# Designing a nanobody against a sigma-70 region 4 domain protein

How can a binder grip a surface where hydrophobic side chains lie among charged ones? Covering nonpolar atoms is favorable, but a polar group that loses its water needs a new partner. A largely helical site on an RNA polymerase sigma-70 region 4 domain-containing protein from Acidaminobacter poses this problem to a 120-residue nanobody. All structures and effects on binding here come from computation, not experiment.

Target: METENKLQTPEALESRIQVLLDRQLFDDTESNLIRLRYGIGIEQPLPPSEIARVMKIKAKVLEALVDQVDRKIFNHLKNEL

Starting nanobody: DVQLVESGGGLVQPGGSLRLSCAASGDTFSDYDMGWYRQAPGKQRELVATILTGGTTIYADSVKGRFTISRDNAKNTVYLQMNSLRPEDTAVYYCNADRVDDGGDDVDYWGQGTLVTVSS

Backbone model:
Amino acid sequence: METENKLQTPEALESRIQVLLDRQLFDDTESNLIRLRYGIGIEQPLPPSEIARVMKIKAKVLEALVDQVDRKIFNHLKNEL
Amino acid sequence: DVQLVESGGGLVQPGGSLRLSCAASGDTFSDYDMGWYRQAPGKQRELVATILTGGTTIYADSVKGRFTISRDNAKNTVYLQMNSLRPEDTAVYYCNADRVDDGGDDVDYWGQGTLVTVSS
Repeated sequence: METENKLQTPEALESRIQVLLDRQLFDDTESNLIRLRYGIGIEQPLPPSEIARVMKIKAKVLEALVDQVDRKIFNHLKNEL
Repeated sequence: DVQLVESGGGLVQPGGSLRLSCAASGDTFSDYDMGWYRQAPGKQRELVATILTGGTTIYADSVKGRFTISRDNAKNTVYLQMNSLRPEDTAVYYCNADRVDDGGDDVDYWGQGTLVTVSS
């Protein structure tokens, strides 16, 4: 039986976030940001500068959106414990 | 060019409400992310709320749950409904329209601001 530390690998986090995405808890823009930021369905996560360019969002606004999205994810994961 | 005109500022008591409006004229309004920023005396301008072209809203933590941003693309207008106002909300509020061009440069326009004073 694996320890709790091994269950919190990056792959386990991606799987849990994919569940949240499948539950449609995020709009299309938020979902796109999550996939790019966490590397879901792509080869690797993108850095913030590349995300801003790809999504055509001003860097300061993207920073605020990232904070908002990360808090939503954290709150959902916390409540599932 | 895009020109932005804010209105709706004024003096209000703590706990009160105000609705700011920003009328845009010129280029295609629906192509722009619209936002409200504020600057209190002696402080840096800060983001209050943004509504993206797709409808996603983003709020500063200090206003979340109290302020609501909305847009009406048919009227080329963005709104900020401000409820449960506090003295720390006192500032000049600026409307912003922005987009990122293909070269990655910000293209943005600012209004002249409307003063909101929250005081007993």

Numbering is sequential along each chain, without an antibody scheme. At the start, the nanobody's CDR2 loop lies against target D27, V61, A64, L65 and Q68. Its CDR3 loop meets target K56 and K58, and its framework D61 forms a salt bridge with target R71. Each candidate carries mutations in the nanobody and is compared with the template, the best design so far.

## Candidate 1: I58L and V100F

What follows from a leucine in CDR2 and a phenylalanine in CDR3?

Prediction: Binding is much weaker, and the template stays. Nanobody I58 rests on target A64 and L65, and V100 on target K56, but the mutant has no reliable pose. Altered branching or added bulk could be responsible.

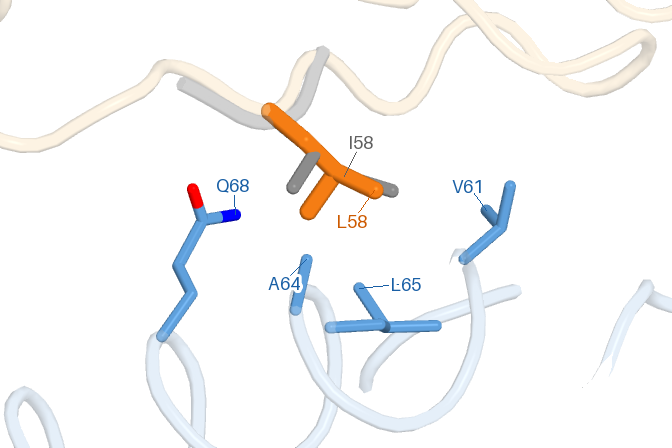
I58L near target V61, A64, L65 and Q68, with the old side chain gray, the new one orange and target residues blue. In every panel, a dashed line is a polar contact in that particular model; the text follows the consensus of the predictions, so the two can differ.

## Candidate 2: D33N and I58V

What if CDR1 loses a charge and CDR2 a methyl group?

Prediction: Binding is stronger, and this becomes the template. Valine keeps isoleucine's packing on target A64 and L65. Nanobody N33 grazes target K56, as aspartate did, and now I57 too. Nanobody Y37 gains a hydrogen bond to target K58, while nanobody D61 nears the like-charged target D67. Neither mutation can be credited alone.

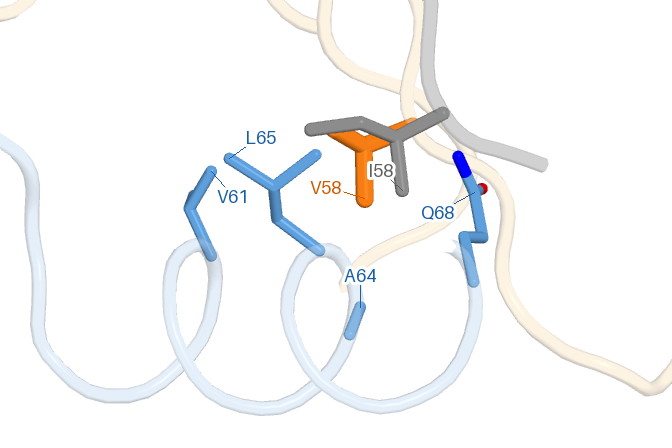
I58V with target V61, A64, L65 and Q68.

## Candidate 3: Y59H and V100Y

How do histidine in CDR2 and tyrosine in CDR3 fare?

Prediction: Binding is about the same, so the template stands. Histidine loses the backbone hydrogen bond from position 59 to target Q68, while tyrosine lies on target K56 as valine did. Nanobody L52 gains packing on target I57, but Y37 loses its bond to target K58. Gains and losses may cancel.

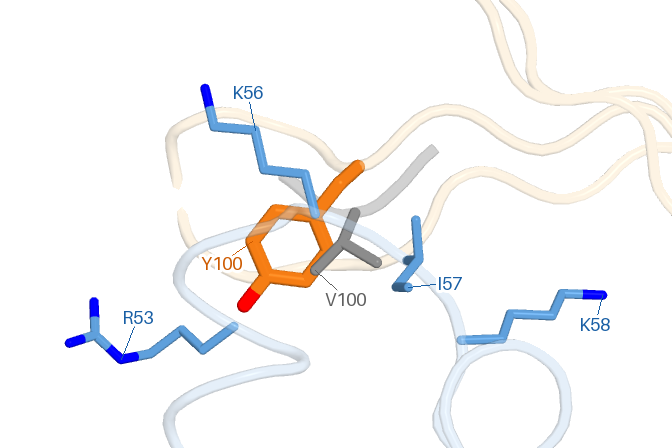
V100Y with target R53, K56, I57 and K58.

## Candidate 4: Y59I

What happens when this CDR2 ring becomes aliphatic?

Prediction: Binding hardly changes, and the mutation is set aside. Isoleucine retains the hydrogen bond to target Q68, which uses the backbone and so need not depend on a ring. Nanobody D61 is no longer close to target D67.

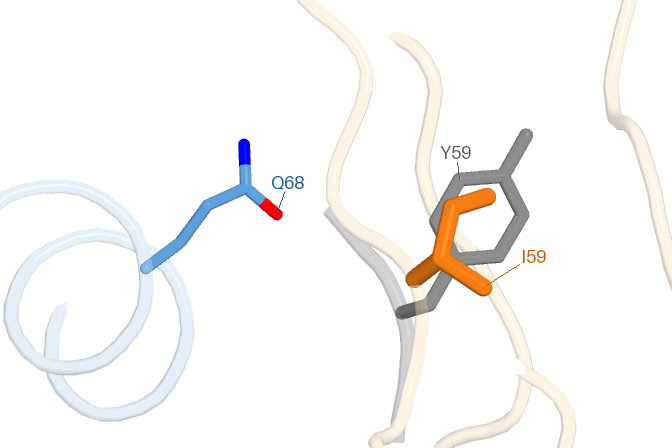
Y59I with target Q68.

## Candidate 5: N96G

What does removing this CDR3 side chain do?

Prediction: The mutation greatly impairs binding and is dropped. Nanobody N96 hydrogen-bonds to target K58, whereas the glycine version has no dependable pose. Glycine removes the amide and may also loosen the loop.

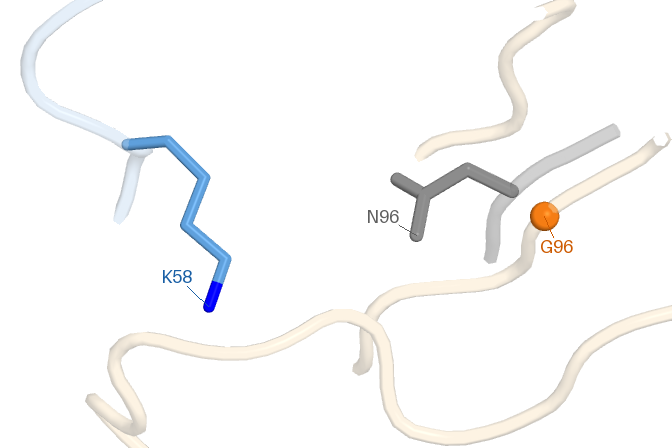
N96G with target K58.

## Candidate 6: D98S and D102K

How does CDR3 respond to losing two acids?

Prediction: Binding stays level, and the template is kept. Serine packs on target K58 as aspartate did. Nanobody K102 gives up the salt bridge to target K56 and finds no steady partner. The bond from nanobody N96 to target K58 also disappears, suggesting that its loss alone cannot explain the glycine result.

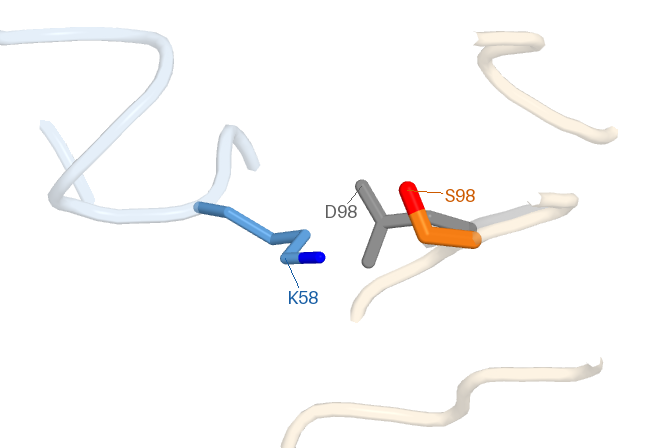
D98S with target K58.

## Candidate 7: T50V

What comes of trading a hydroxyl for a methyl in CDR2?

Prediction: This candidate is superior by the score and becomes the template. Both residues pack on target V61. They are similar in shape, so valine probably helps by offering a fully nonpolar surface to a nonpolar partner. Nanobody D61 also leaves target D67, though that brought no gain in candidate 4.

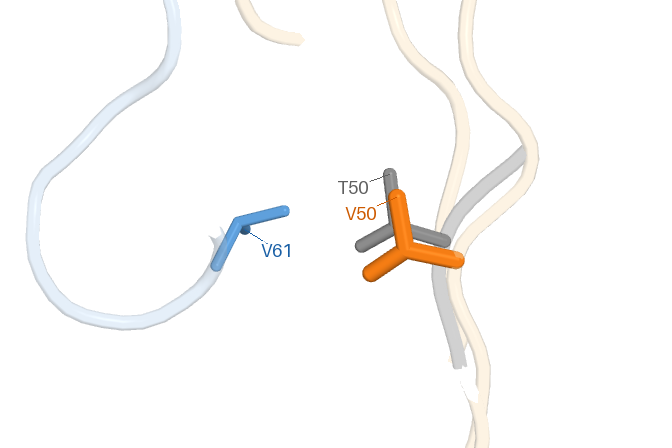
T50V with target V61.

## Candidate 8: Y59I

How does this mutation behave with V50 present?

Prediction: Binding is again essentially unchanged, and the template remains. The backbone hydrogen bond to target Q68 persists with either side chain.

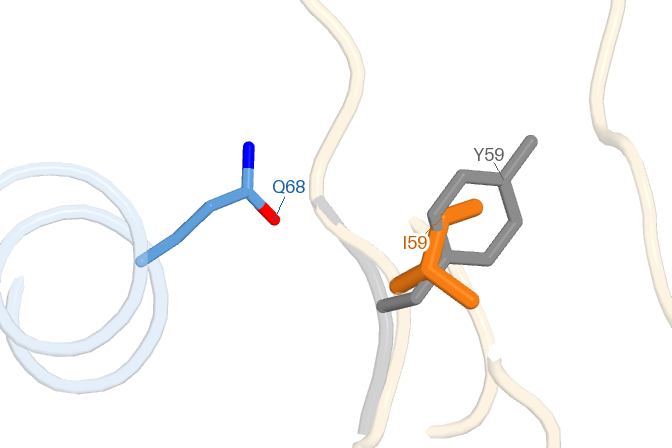
Y59I with target Q68.

## Candidate 9: V100L and D106P

What do leucine and proline do in CDR3?

Prediction: Binding is comparable, and neither mutation is kept. Leucine takes over valine's packing on target K56. Nanobody D106 only brushes target K58, so there is probably little to lose when proline makes no lasting contact.

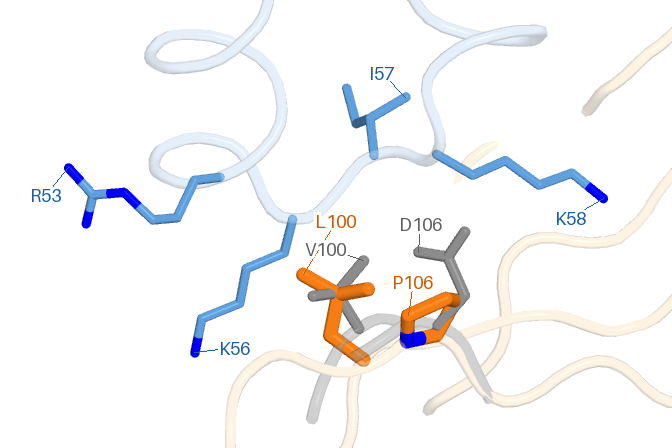
V100L and D106P with target R53, K56, I57 and K58.

## Candidate 10: V58I

What if the original CDR2 isoleucine returns?

Prediction: Binding barely moves, and valine stays. Both side chains cover target A64 and L65. This hints that D33N mattered more in candidate 2, although the template has since changed.

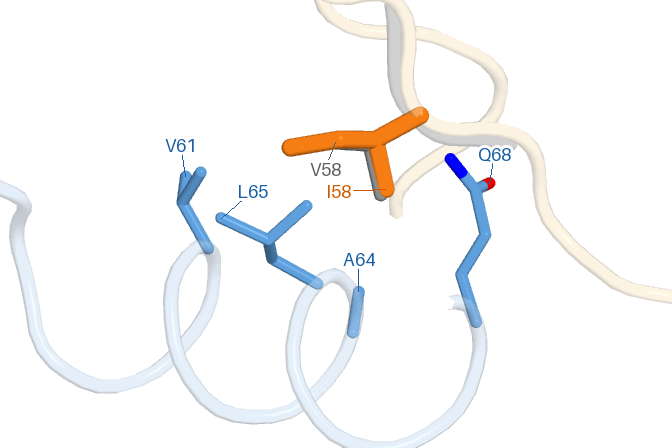
V58I with target V61, A64, L65 and Q68.

## Candidate 11: L52P

What is the effect of proline in CDR2?

Prediction: Binding is far weaker, so leucine is retained. Nanobody L52 only lightly touches target T29, I57, V61 and L65, yet the mutant has no convincing pose. Proline restricts the backbone and lacks an amide hydrogen, so it may distort the loop.

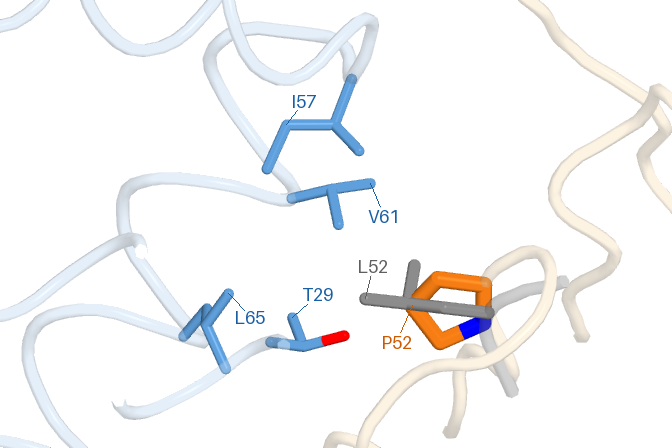
L52P with target T29, I57, V61 and L65.

## Candidate 12: Y59I, D98Y and V107S

How does Y59I combine with tyrosine and serine in CDR3?

Prediction: Together they improve binding, and all three enter the template. Nanobody Y98 packs on target I57 and K58, where aspartate reached only K58. Nanobody N33 gains a hydrogen bond to the target K56 backbone, while Y37 loses its bond to target K58. Position 59 keeps its backbone bond to target Q68, and 107 has no steady contact before or after. The ring is a plausible contributor, but this candidate does not isolate it.

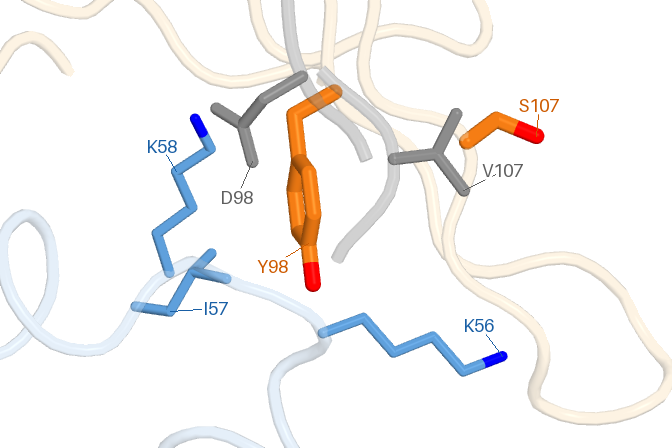
D98Y and V107S with target K56, I57 and K58.

## Candidate 13: V58L and I59Y

What results from enlarging these CDR2 neighbors?

Prediction: The pair is inferior by the score and is discarded. Leucine keeps the packing on target A64 and L65 and extends to Q68. However, nanobody positions 57 and 59 lose their backbone bonds to target Q68, and nanobody T56 stops packing on target T29. Since earlier templates tolerate Y59, leucine is the likelier cause, perhaps by displacing the backbone.

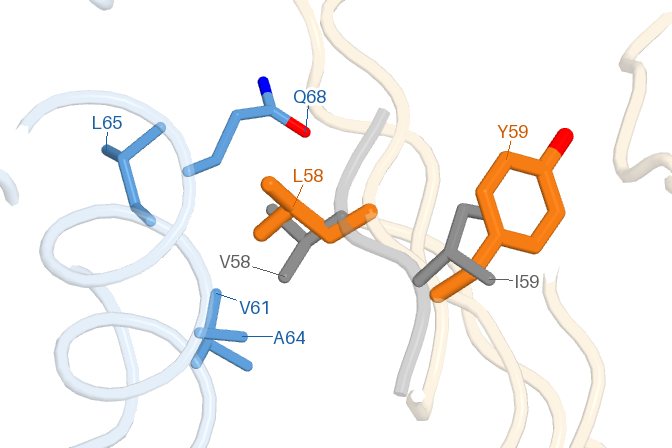
V58L and I59Y with target V61, A64, L65 and Q68.

## Candidate 14: Y98Q

What if an amide replaces this CDR3 ring?

Prediction: Binding is much weaker, and tyrosine stays. Glutamine only skims target K56, I57 and K58, in place of firm packing on the last two. The ring's broad face probably suits isoleucine and the hydrocarbon stem of lysine.

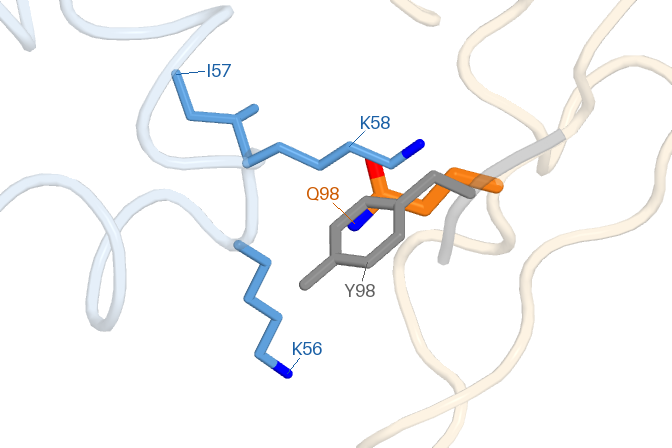
Y98Q with target K56, I57 and K58.

## Candidate 15: T56A and N96I

How do nonpolar replacements in CDR2 and CDR3 fare?

Prediction: They severely impair binding, and the template holds. Nanobody T56 hydrogen-bonds to target D27 and packs on T29, while N96 bonds to target K58. Neither new side chain can hydrogen-bond, and no reliable pose emerges. Either mutation could be responsible.

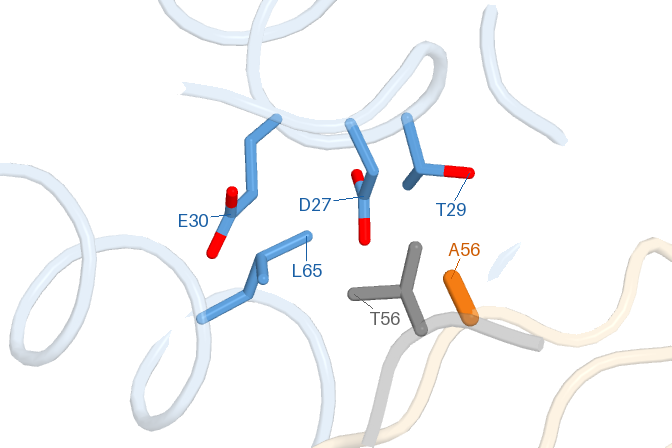
T56A with target D27, T29, E30 and L65.

## Candidate 16: Y98E

What does an acid do at this CDR3 position?

Prediction: This candidate is far inferior by the score and is not kept. Glutamate packs on target K58 without forming a salt bridge, and loses target I57. Nanobody N33 also loses its bond to the target K56 backbone. An opposite charge apparently cannot replace the ring's coverage.

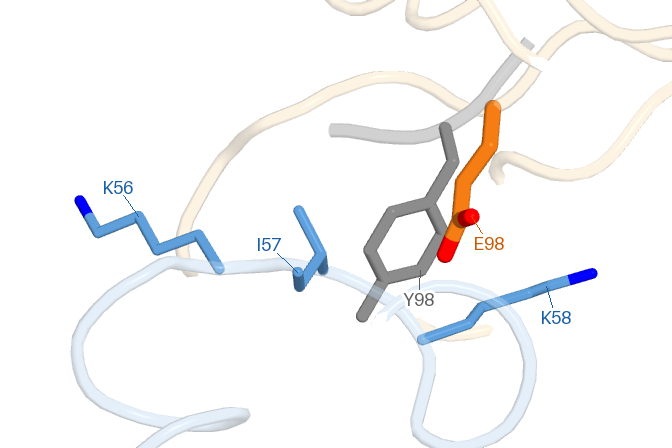
Y98E with target K56, I57 and K58.

## The resulting design

Candidate 12 is the best overall, with predicted binding far stronger than at the start. It carries D33N, T50V, I58V, Y59I, D98Y and V107S.

Final nanobody: DVQLVESGGGLVQPGGSLRLSCAASGDTFSDYNMGWYRQAPGKQRELVAVILTGGTTVIADSVKGRFTISRDNAKNTVYLQMNSLRPEDTAVYYCNAYRVDDGGDDSDYWGQGTLVTVSS

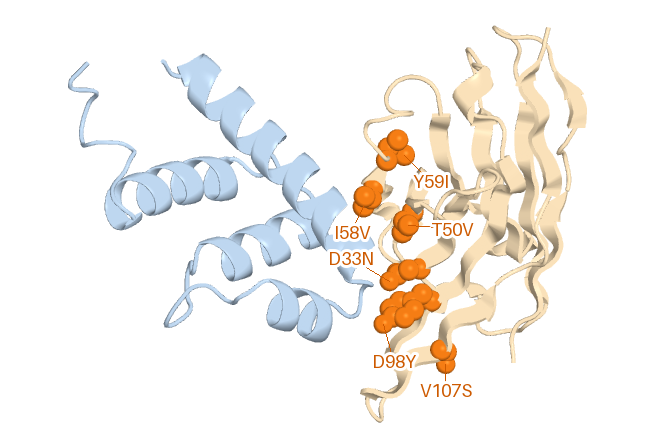
The final complex, with the target pale blue, the nanobody pale orange and side chains that differ from the start as orange spheres.

## What this target wants

The predictions favor nonpolar packing on the target helix, with valine at nanobody position 50 against target V61, and valine or isoleucine at 58 against target A64 and L65. At 98 they favor tyrosine, spanning target I57 and K58, over glutamine or glutamate.

Around this core, the favored design has hydrogen bonds from nanobody N33, T56 and N96 to target K56, D27 and K58, respectively. The backbone at nanobody 57 and 59 engages target Q68, and nanobody D61 and D108 form salt bridges with target R71 and K58. Positions 59, 100, 102 and 106 appear more tolerant of substitution.

The predictions argue against proline at 52, glycine at 96 and the T56A and N96I pair. Leucine at 58 is also suspect, though it is never tested alone.